# Side-chain recognition between a minibinder and a methionine synthase activation region

The target was the activation region of vitamin B12 dependent methionine synthase from Clostridiaceae.

Target sequence: MEVVLDFDFKLDKQQVIDTLKSYCETITDEEISSLYEKLLPNLYECVQPSAIFTIAEKNKDFTFEVIEDYKYVFYCLVTIGDKISEKVNEFFSYAKMKEGMVLDAMAASYLFEISSQLFNHIHDKAEELGLGLSYRIAPGDGEIPLWYQKNILDELDSKNFLDIYVNEDFMLTSLRSMAYIYGADKNKPLSNVDHDCSRCPNKEQCSMRKK

Starting minibinder sequence: NTQPEMLAIFFRFIEENADVVKKLPKELVKALIKAAKKASAEDINVALQFLKARLRQMTKLLSR

In silico complex, binder last:
């Protein structure tokens, strides 16, 4: 079990723009860019980034085709805390809809950035152990079921370390958190690139998922 | 659309999707409803687009 707390505050502005353009047709790139710069202090003040991860032998009771050829599993949980969600709701409550929406997208993008920074630790541990890695696999993305989220959190003892657990629908109790796994095996390649097919535009055609 | 028309569209969407809306974070839904009641037609439409995006994501997760 490893707890990671030392995350850099950095964010991909274009990713935020792309996210907002994907569902809001009336907001312009210039509006998003302006609000992004205005809201960066709010994001910085409110995010509380942390992560935990562990590696264990694959549990024979919870086996899926996507990790069939892997002996070990890395279990990962990342969070930026709940304070940022409260800030987003505050903007909405004052009818600052575009501010709330942009800040929400910034929070989602930063959570992804936190998971990308965690990958350096995952990669270093896998390299130390002589293991290659699968692509990132998240519960509820079609390859493993949403109920497996409880098993990930149990392997991490996440309630003890982060006070995060699952509700009756297997959703995380902290909104700005995500749980995921990598298969790990000595007979697999180790890439320097964190593959997350859930955010890939070519999701259905992604060669990494078709293994 | 006028503000009253957009507000009616917003609440109808919530009613028609109540089963999934109840799975969203309660404080988020409360904040959006409070805001929509006092917002311009443009801002209600922004809130509706945001809510639709969240419902699509939640529906996909709950179906798996």
């Amino acid at each position: 079990m490893e707890v990671v707390l030392d995350f850099d505050f950095k964010l991909d502005k274009q990713q935020v723009i792309d996210t907002l353009k994907s569902y809001c047709e009336t907001i312009t790139d210039e509006e998003i860019s302006s609000l992004y710069e205005k809201l960066l202090p709010n994001l910085y003040e409110c995010v509380q980034p942390s992560a935990i991860f562990t590696i264990a032998e694959k549990n024979k009771d919870f086996t899926f085709e996507v990790i069939e050829d892997y002996k070990y599993v890395f279990y990962c949980l990342v969070t930026i805390g709940d304070k940022i969600s409260e800030k987003v709701n505050e903007f909405f409550s004052y009818a600052k809809m575009k501010e709330g929406m942009v800040l929400d997208a910034m929070a989602a993008s930063y959570l992804f950035e936190i998971s990308s920074q965690l990958f350096n630790h995952i990669h270093d541990k896998a390299e130390e152990l002589g293991l290659g890695l699968s692509y990132r696999i998240a519960p509820g993305d079609g390859e493993i079921p949403l109920w497996y989220q409880k098993n990930i959190l149990d392997e991490l003892d996440s309630k003890n370390f982060l006070d995060i657990y699952v509700n009756e629908d297997f959703m995380l109790t902290s909104l700005r958190s995500m749980a995921y796994i990598y298969g790990a095996d000595k007979n697999k390649p180790l890439s320097n690139v964190d593959h997350d097919c859930s955010r890939c535009p070519n999701k259905e055609q992604c060669s990494m998922r078709k293994k | 659309n006028t503000q009253p028309e957009m507000l009616a569209i917003f609440f109808r969407f919530i009613e028609e999707n109540a089963d999934v809306v109840k799975k969203l974070p309660k404080e988020l839904v409360k904040a959006l409803i409070k805001a929509a009641k006092k917002a311009s037609a443009e801002d209600i439409n922004v809130a509706l687009q945001f809510l639709k995006a969240r419902l699509r994501q939640m529906t996909k997760l709950l179906s798996r």

All structures and effects on binding described here were predicted by computation rather than measured.

## The third helix and the C-terminus

The first variant combined A53→E/R64→Q. In the starting binder, A53 on the third helix rested against target Y23. The terminal R64 lay against G140 and D141 in a target loop and formed a hydrogen bond to the backbone of G140.

The variant's predicted grip on the target was tighter than before, and it became the current lead. E53 still met target Y23, while Q64 stayed against G140 and bonded to the backbone of G142. A shorter, neutral amide may have suited this glycine-rich loop, but the gain could not be assigned to either replacement alone.

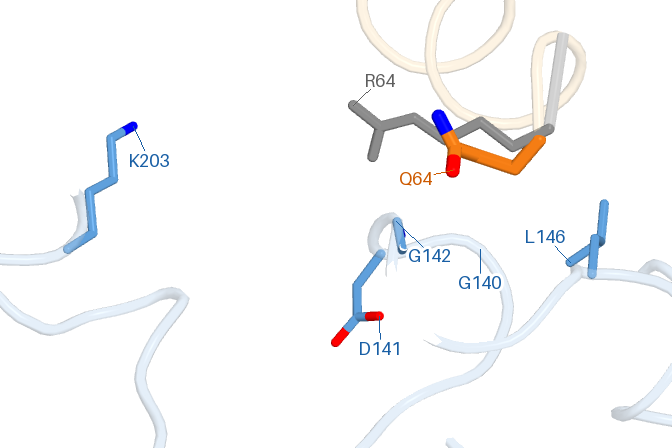
R64→Q beside target G140, D141 and G142, with the old side chain in gray, the new one in orange and target residues in blue. In every panel, a dashed line is a polar contact in that particular model; the text counts only contacts that most of the models share.

## The surface around target F92 and M97

A35→I altered a residue on the binder's second helix that touched target A95. As modeled, the replacement impaired binding, and it was set aside. I35 still reached A95, but binder A31 parted from target N89, binder V46 left target K98, and binder K38 lost a hydrogen bond to the backbone of target S93. The larger, branched side chain probably held the neighboring surfaces apart.

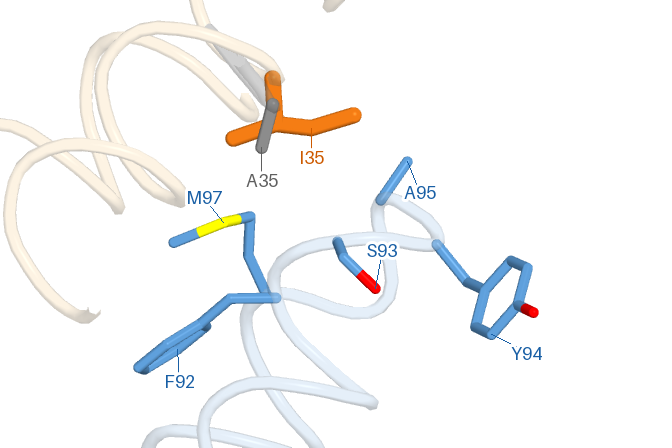
A35→I with target F92, S93, Y94, A95 and M97.

Next came F50→Y/Q64→F. Binder F50, on the third helix, sat among target Y23, F92, M101 and D104, while Q64 met the target loop at G140 and G142. Predicted affinity stayed about the same, and the current lead was retained. Y50 kept the same neighbors and added a hydrogen bond to D104, whereas F64 lay against G142 without the glutamine's hydrogen bond. Both replacements may have been neutral, or a gain at one site may have offset a loss at the other.

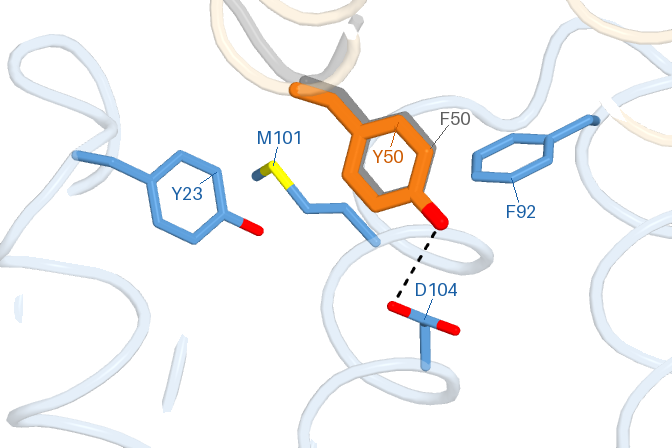
F50→Y among target Y23, F92, M101 and D104.

L32→F replaced a second-helix leucine that leaned on target F92. This change weakened predicted binding, so leucine stayed. F32 reached both F92 and M97, and binder Q49 gained a hydrogen bond to target T26, but binder A31 lost touch with target N89. The rigid ring may have fitted this space less well than leucine, despite reaching more of the target.

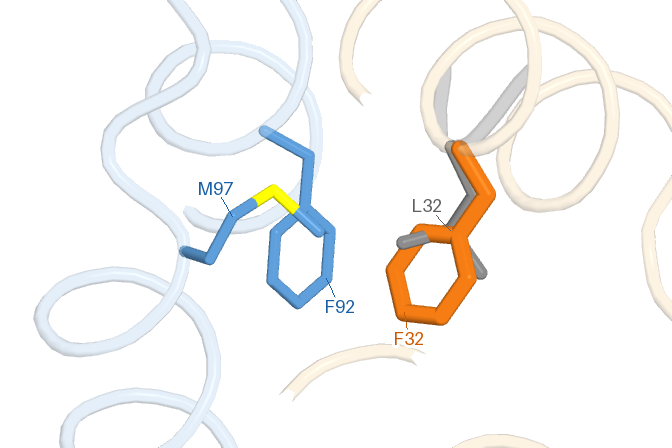
L32→F next to target F92 and M97.

## Polar contacts at target D104 and the G140 loop

R54→K exchanged one positive side chain for another on the third helix, where the arginine formed a salt bridge with target D104. This variant was predicted to bind more tightly and became the current lead, carrying E53 and Q64 with it. K54 preserved the salt bridge. Elsewhere, binder Q49 gained a hydrogen bond to target T26, although binder K60 came near the like charge of target K203. Lysine's smaller charged group may have let the helix settle more comfortably.

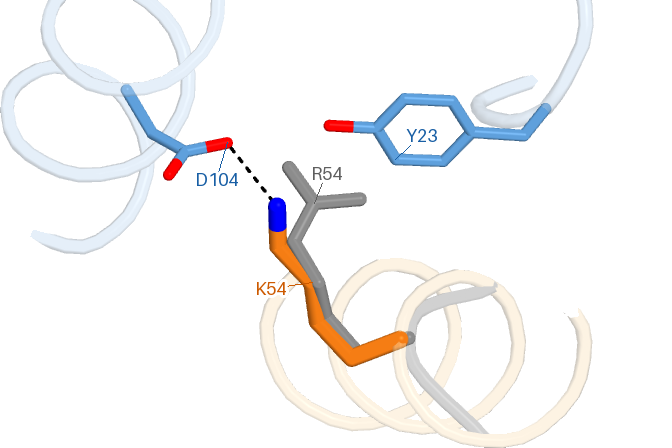
R54→K with target Y23 and D104.

Q64→N shortened the binder's terminal side chain, which touched target G140 and bonded to the backbone of G142. The computed grip was neither clearly tighter nor looser, and Q64 was kept. N64 lay against G140 and bonded to its backbone, while its own main chain bonded to that of target L146. One arrangement of hydrogen bonds apparently served as well as the other.

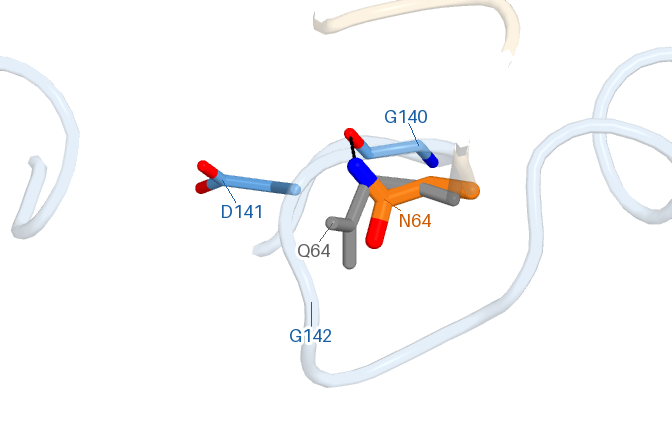
Q64→N beside target G140, D141 and G142.

## The helical face and its edges

A31→I/F50→A changed the second and third helices together. In the current lead, binder A31 touched target F92 and S93, and F50 was surrounded by target Y23, F92, M101 and D104. In the model, the pair impaired binding severely, and neither replacement was carried forward.

I31 touched target N89, F92 and S93, but A50 reached only M101. Binder A35 also lost target M97, and the bond from binder Q49 to target T26 disappeared. Removing a well-enclosed aromatic ring was the likelier cause, since that tends to leave a cavity, although neither replacement was examined alone.

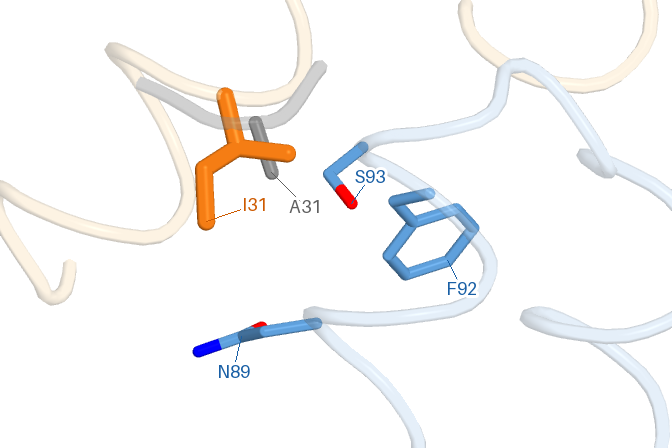
A31→I with target N89, F92 and S93.

Q64→Y put an aromatic ring in place of the glutamine that met target G140 and G142. Predicted affinity was essentially unchanged, and the current lead stood. Y64 spread across target G140, D141 and G142 without the glutamine's hydrogen bond, and binder Q49 lost its bond to target T26. Broader surface contact may have made up for these losses, or the chain end may simply have contributed little.

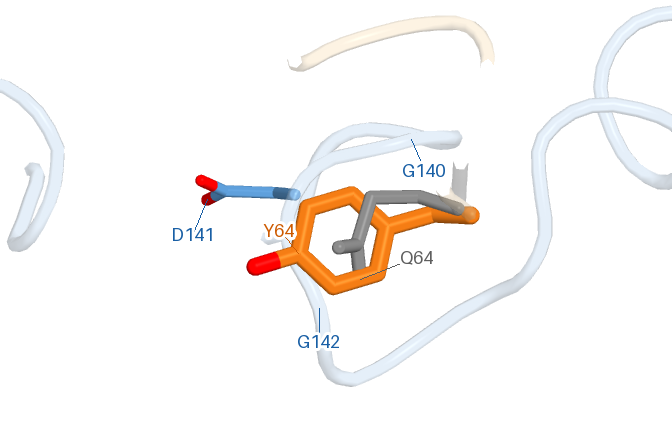
Q64→Y beside target G140, D141 and G142.

D43→Y replaced a third-helix aspartate that lay against target M97. It caused a large loss in predicted binding and was not kept. Y43 only grazed target A95 and M97, and the bond between binder Q49 and target T26 was again absent. That bond had gone without evident cost in the preceding variant, so a poor fit of the bulky ring seemed the better explanation. A nonpolar neighbor such as methionine did not guarantee room for an aromatic side chain.

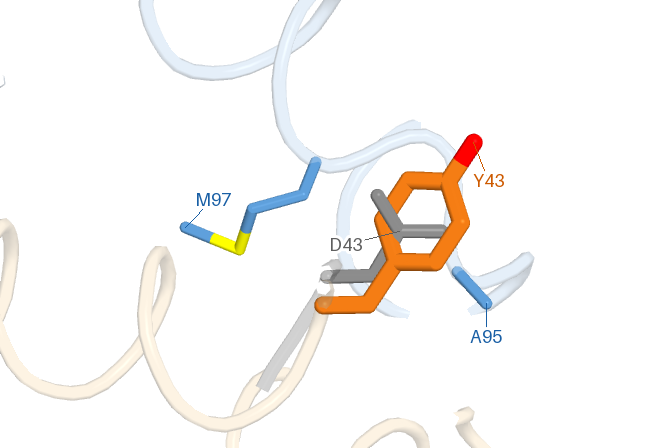
D43→Y near target A95 and M97.

E27→L changed a second-helix glutamate that made only glancing contact with target N89. The variant was expected to bind much like the current lead, which remained in place. L27 was just as marginal a neighbor of N89, suggesting that this position lay too far out for either charge or hydrophobicity to matter much.

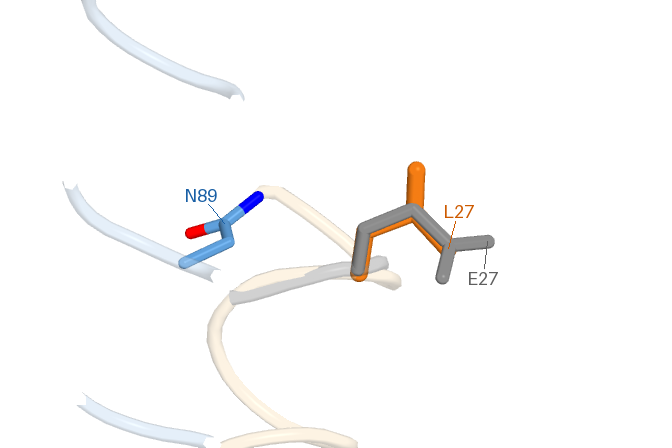
E27→L near target N89.

A31→Q/L61→K introduced polar side chains where binder A31 touched target F92 and S93 and where L61, late in the third helix, touched target L146 and M171. The modeled hold on the target was about as firm as before, and the pair was not adopted. Q31 retained only S93, and K61 only M171. Lysine's hydrocarbon stem may have partly stood in for leucine, but the contacts did not explain why the losses cost so little.

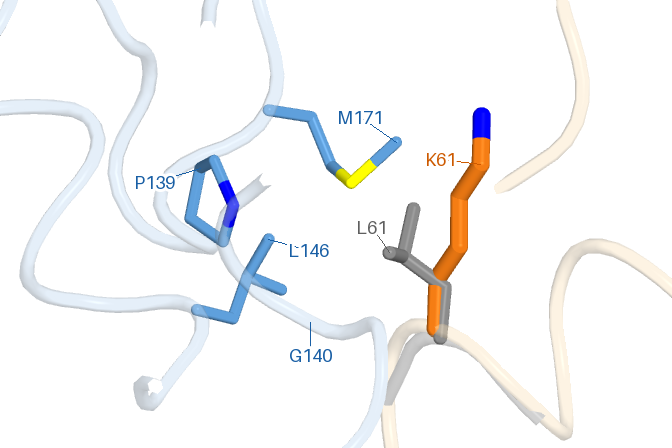
L61→K with target P139, G140, L146 and M171.

## The second helix against target F92 to M97

L32→F was made again, now in the lead containing K54, where the leucine still rested on target F92. Modeled binding was greatly impaired, and L32 was retained. The ring once more reached target F92 and M97, while binder A31 lost target S93 and binder V46 lost M97. Binder K60 moved away from the like charge of target K203, without rescuing the variant. The results in both backgrounds suggested that extra bulk here disturbed the packing nearby.

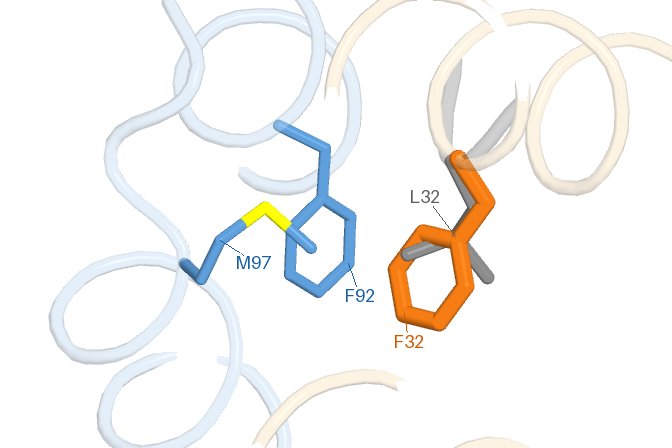
L32→F with target F92 and M97.

A35→G removed the methyl group of a binder alanine that touched target A95 and M97. Predicted affinity went up, and this variant became the current lead. G35 only brushed target F92, S93, A95 and M97. Binder K38 gained contact with target Y94, while binder A31 lost contact with F92. Glycine usually costs a helix some stability, but here it may have allowed a closer approach to the target, an inference consistent with the weaker predicted binding of isoleucine at this position.

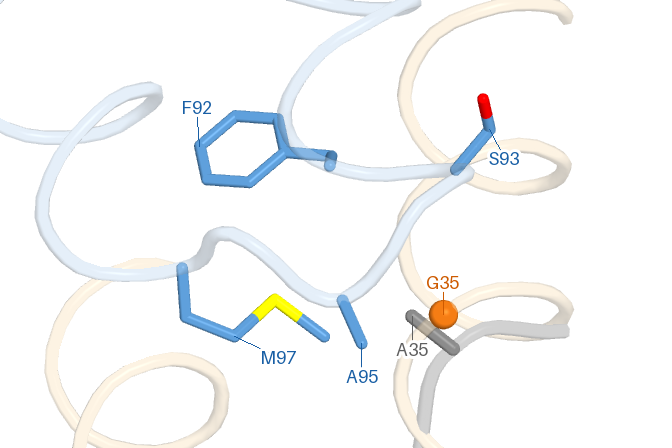
A35→G facing target F92, S93, A95 and M97.

## The target loops at G140 and D169

Q64→N was repeated in the lead containing G35, where the glutamine still touched target G140 and bonded to G142. It did not appreciably move predicted binding, and Q64 stayed. As before, N64 rested on G140 and formed hydrogen bonds with the backbone of target G140 and L146. The loop seemed to accept either length of amide.

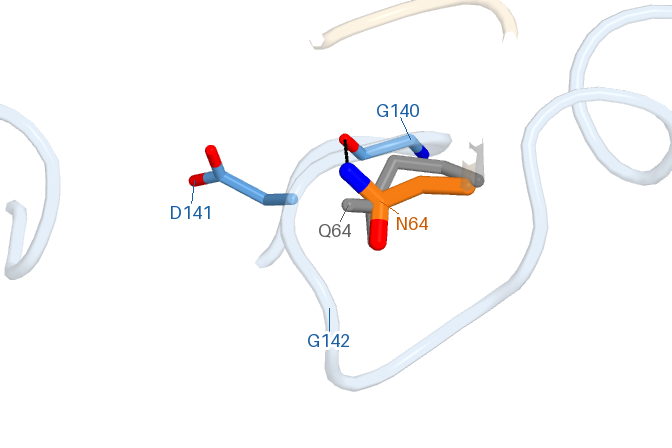
Q64→N alongside target G140, D141 and G142.

K23→H/Q64→N paired that replacement with one on the first helix. Binder K23 lay against target D169 and formed a salt bridge with it, while Q64 held its usual place at G140 and G142. The variant was predicted to bind about as well as the current lead and did not displace it. H23 made a hydrogen bond to D169, and N64 repeated its contacts with G140 and L146. Since Q64→N alone had been neutral, a hydrogen bond appeared to be an adequate substitute for this salt bridge.

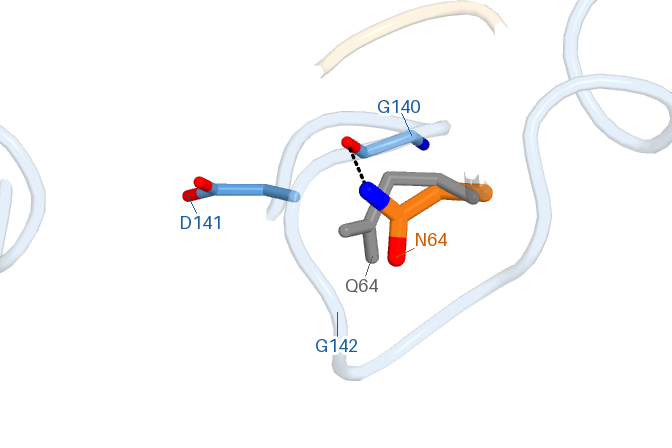
Q64→N, from the paired variant, with target G140, D141 and G142.

## The interface as a whole

The best design carried A35→G/A53→E/R54→K/R64→Q. Its predicted binding was far better than that of the starting binder, and its interface was modeled with confidence.

Final sequence: NTQPEMLAIFFRFIEENADVVKKLPKELVKALIKGAKKASAEDINVALQFLKEKLRQMTKLLSQ

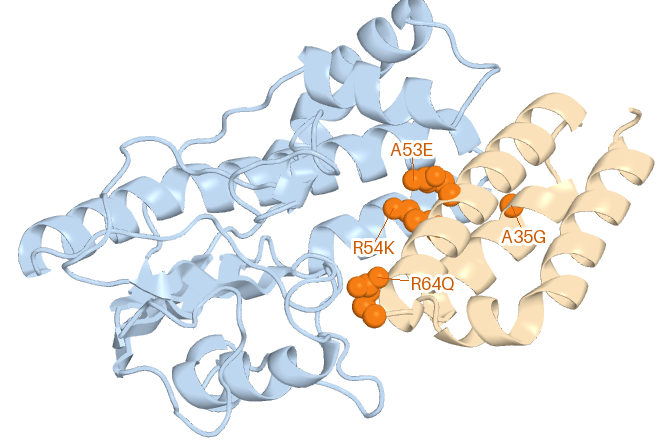
The final complex, with the target in pale blue, the binder in pale orange and side chains that differ from the start as orange spheres.

The predictions favored a closely fitted nonpolar center, with binder L28 and L32 on target F92, V46 and A47 on target M97, and an aromatic ring at binder position 50 among target Y23, F92, M101 and D104. Beside this center they favored the least possible bulk at position 35, where glycine ranked above alanine and alanine above isoleucine. They disfavored phenylalanine at 32, tyrosine in place of the compact aspartate at 43, and loss of the F50 ring combined with isoleucine at 31.

Around the center, the predictions preferred lysine to arginine at binder position 54, opposite target D104, and favored E53 and Q64 as a pair. The best design also joined binder E42 to target K98 by a salt bridge and binder Q49 to target E25 and T26 by hydrogen bonds, though neither position was varied. The edges were more permissive: binder position 23 accepted lysine or histidine as a partner for target D169, position 27 took glutamate or leucine, and position 64 took either amide or a tyrosine. Overall, the predictions favored side chains sized to the available space over larger ones that merely reached more of the target.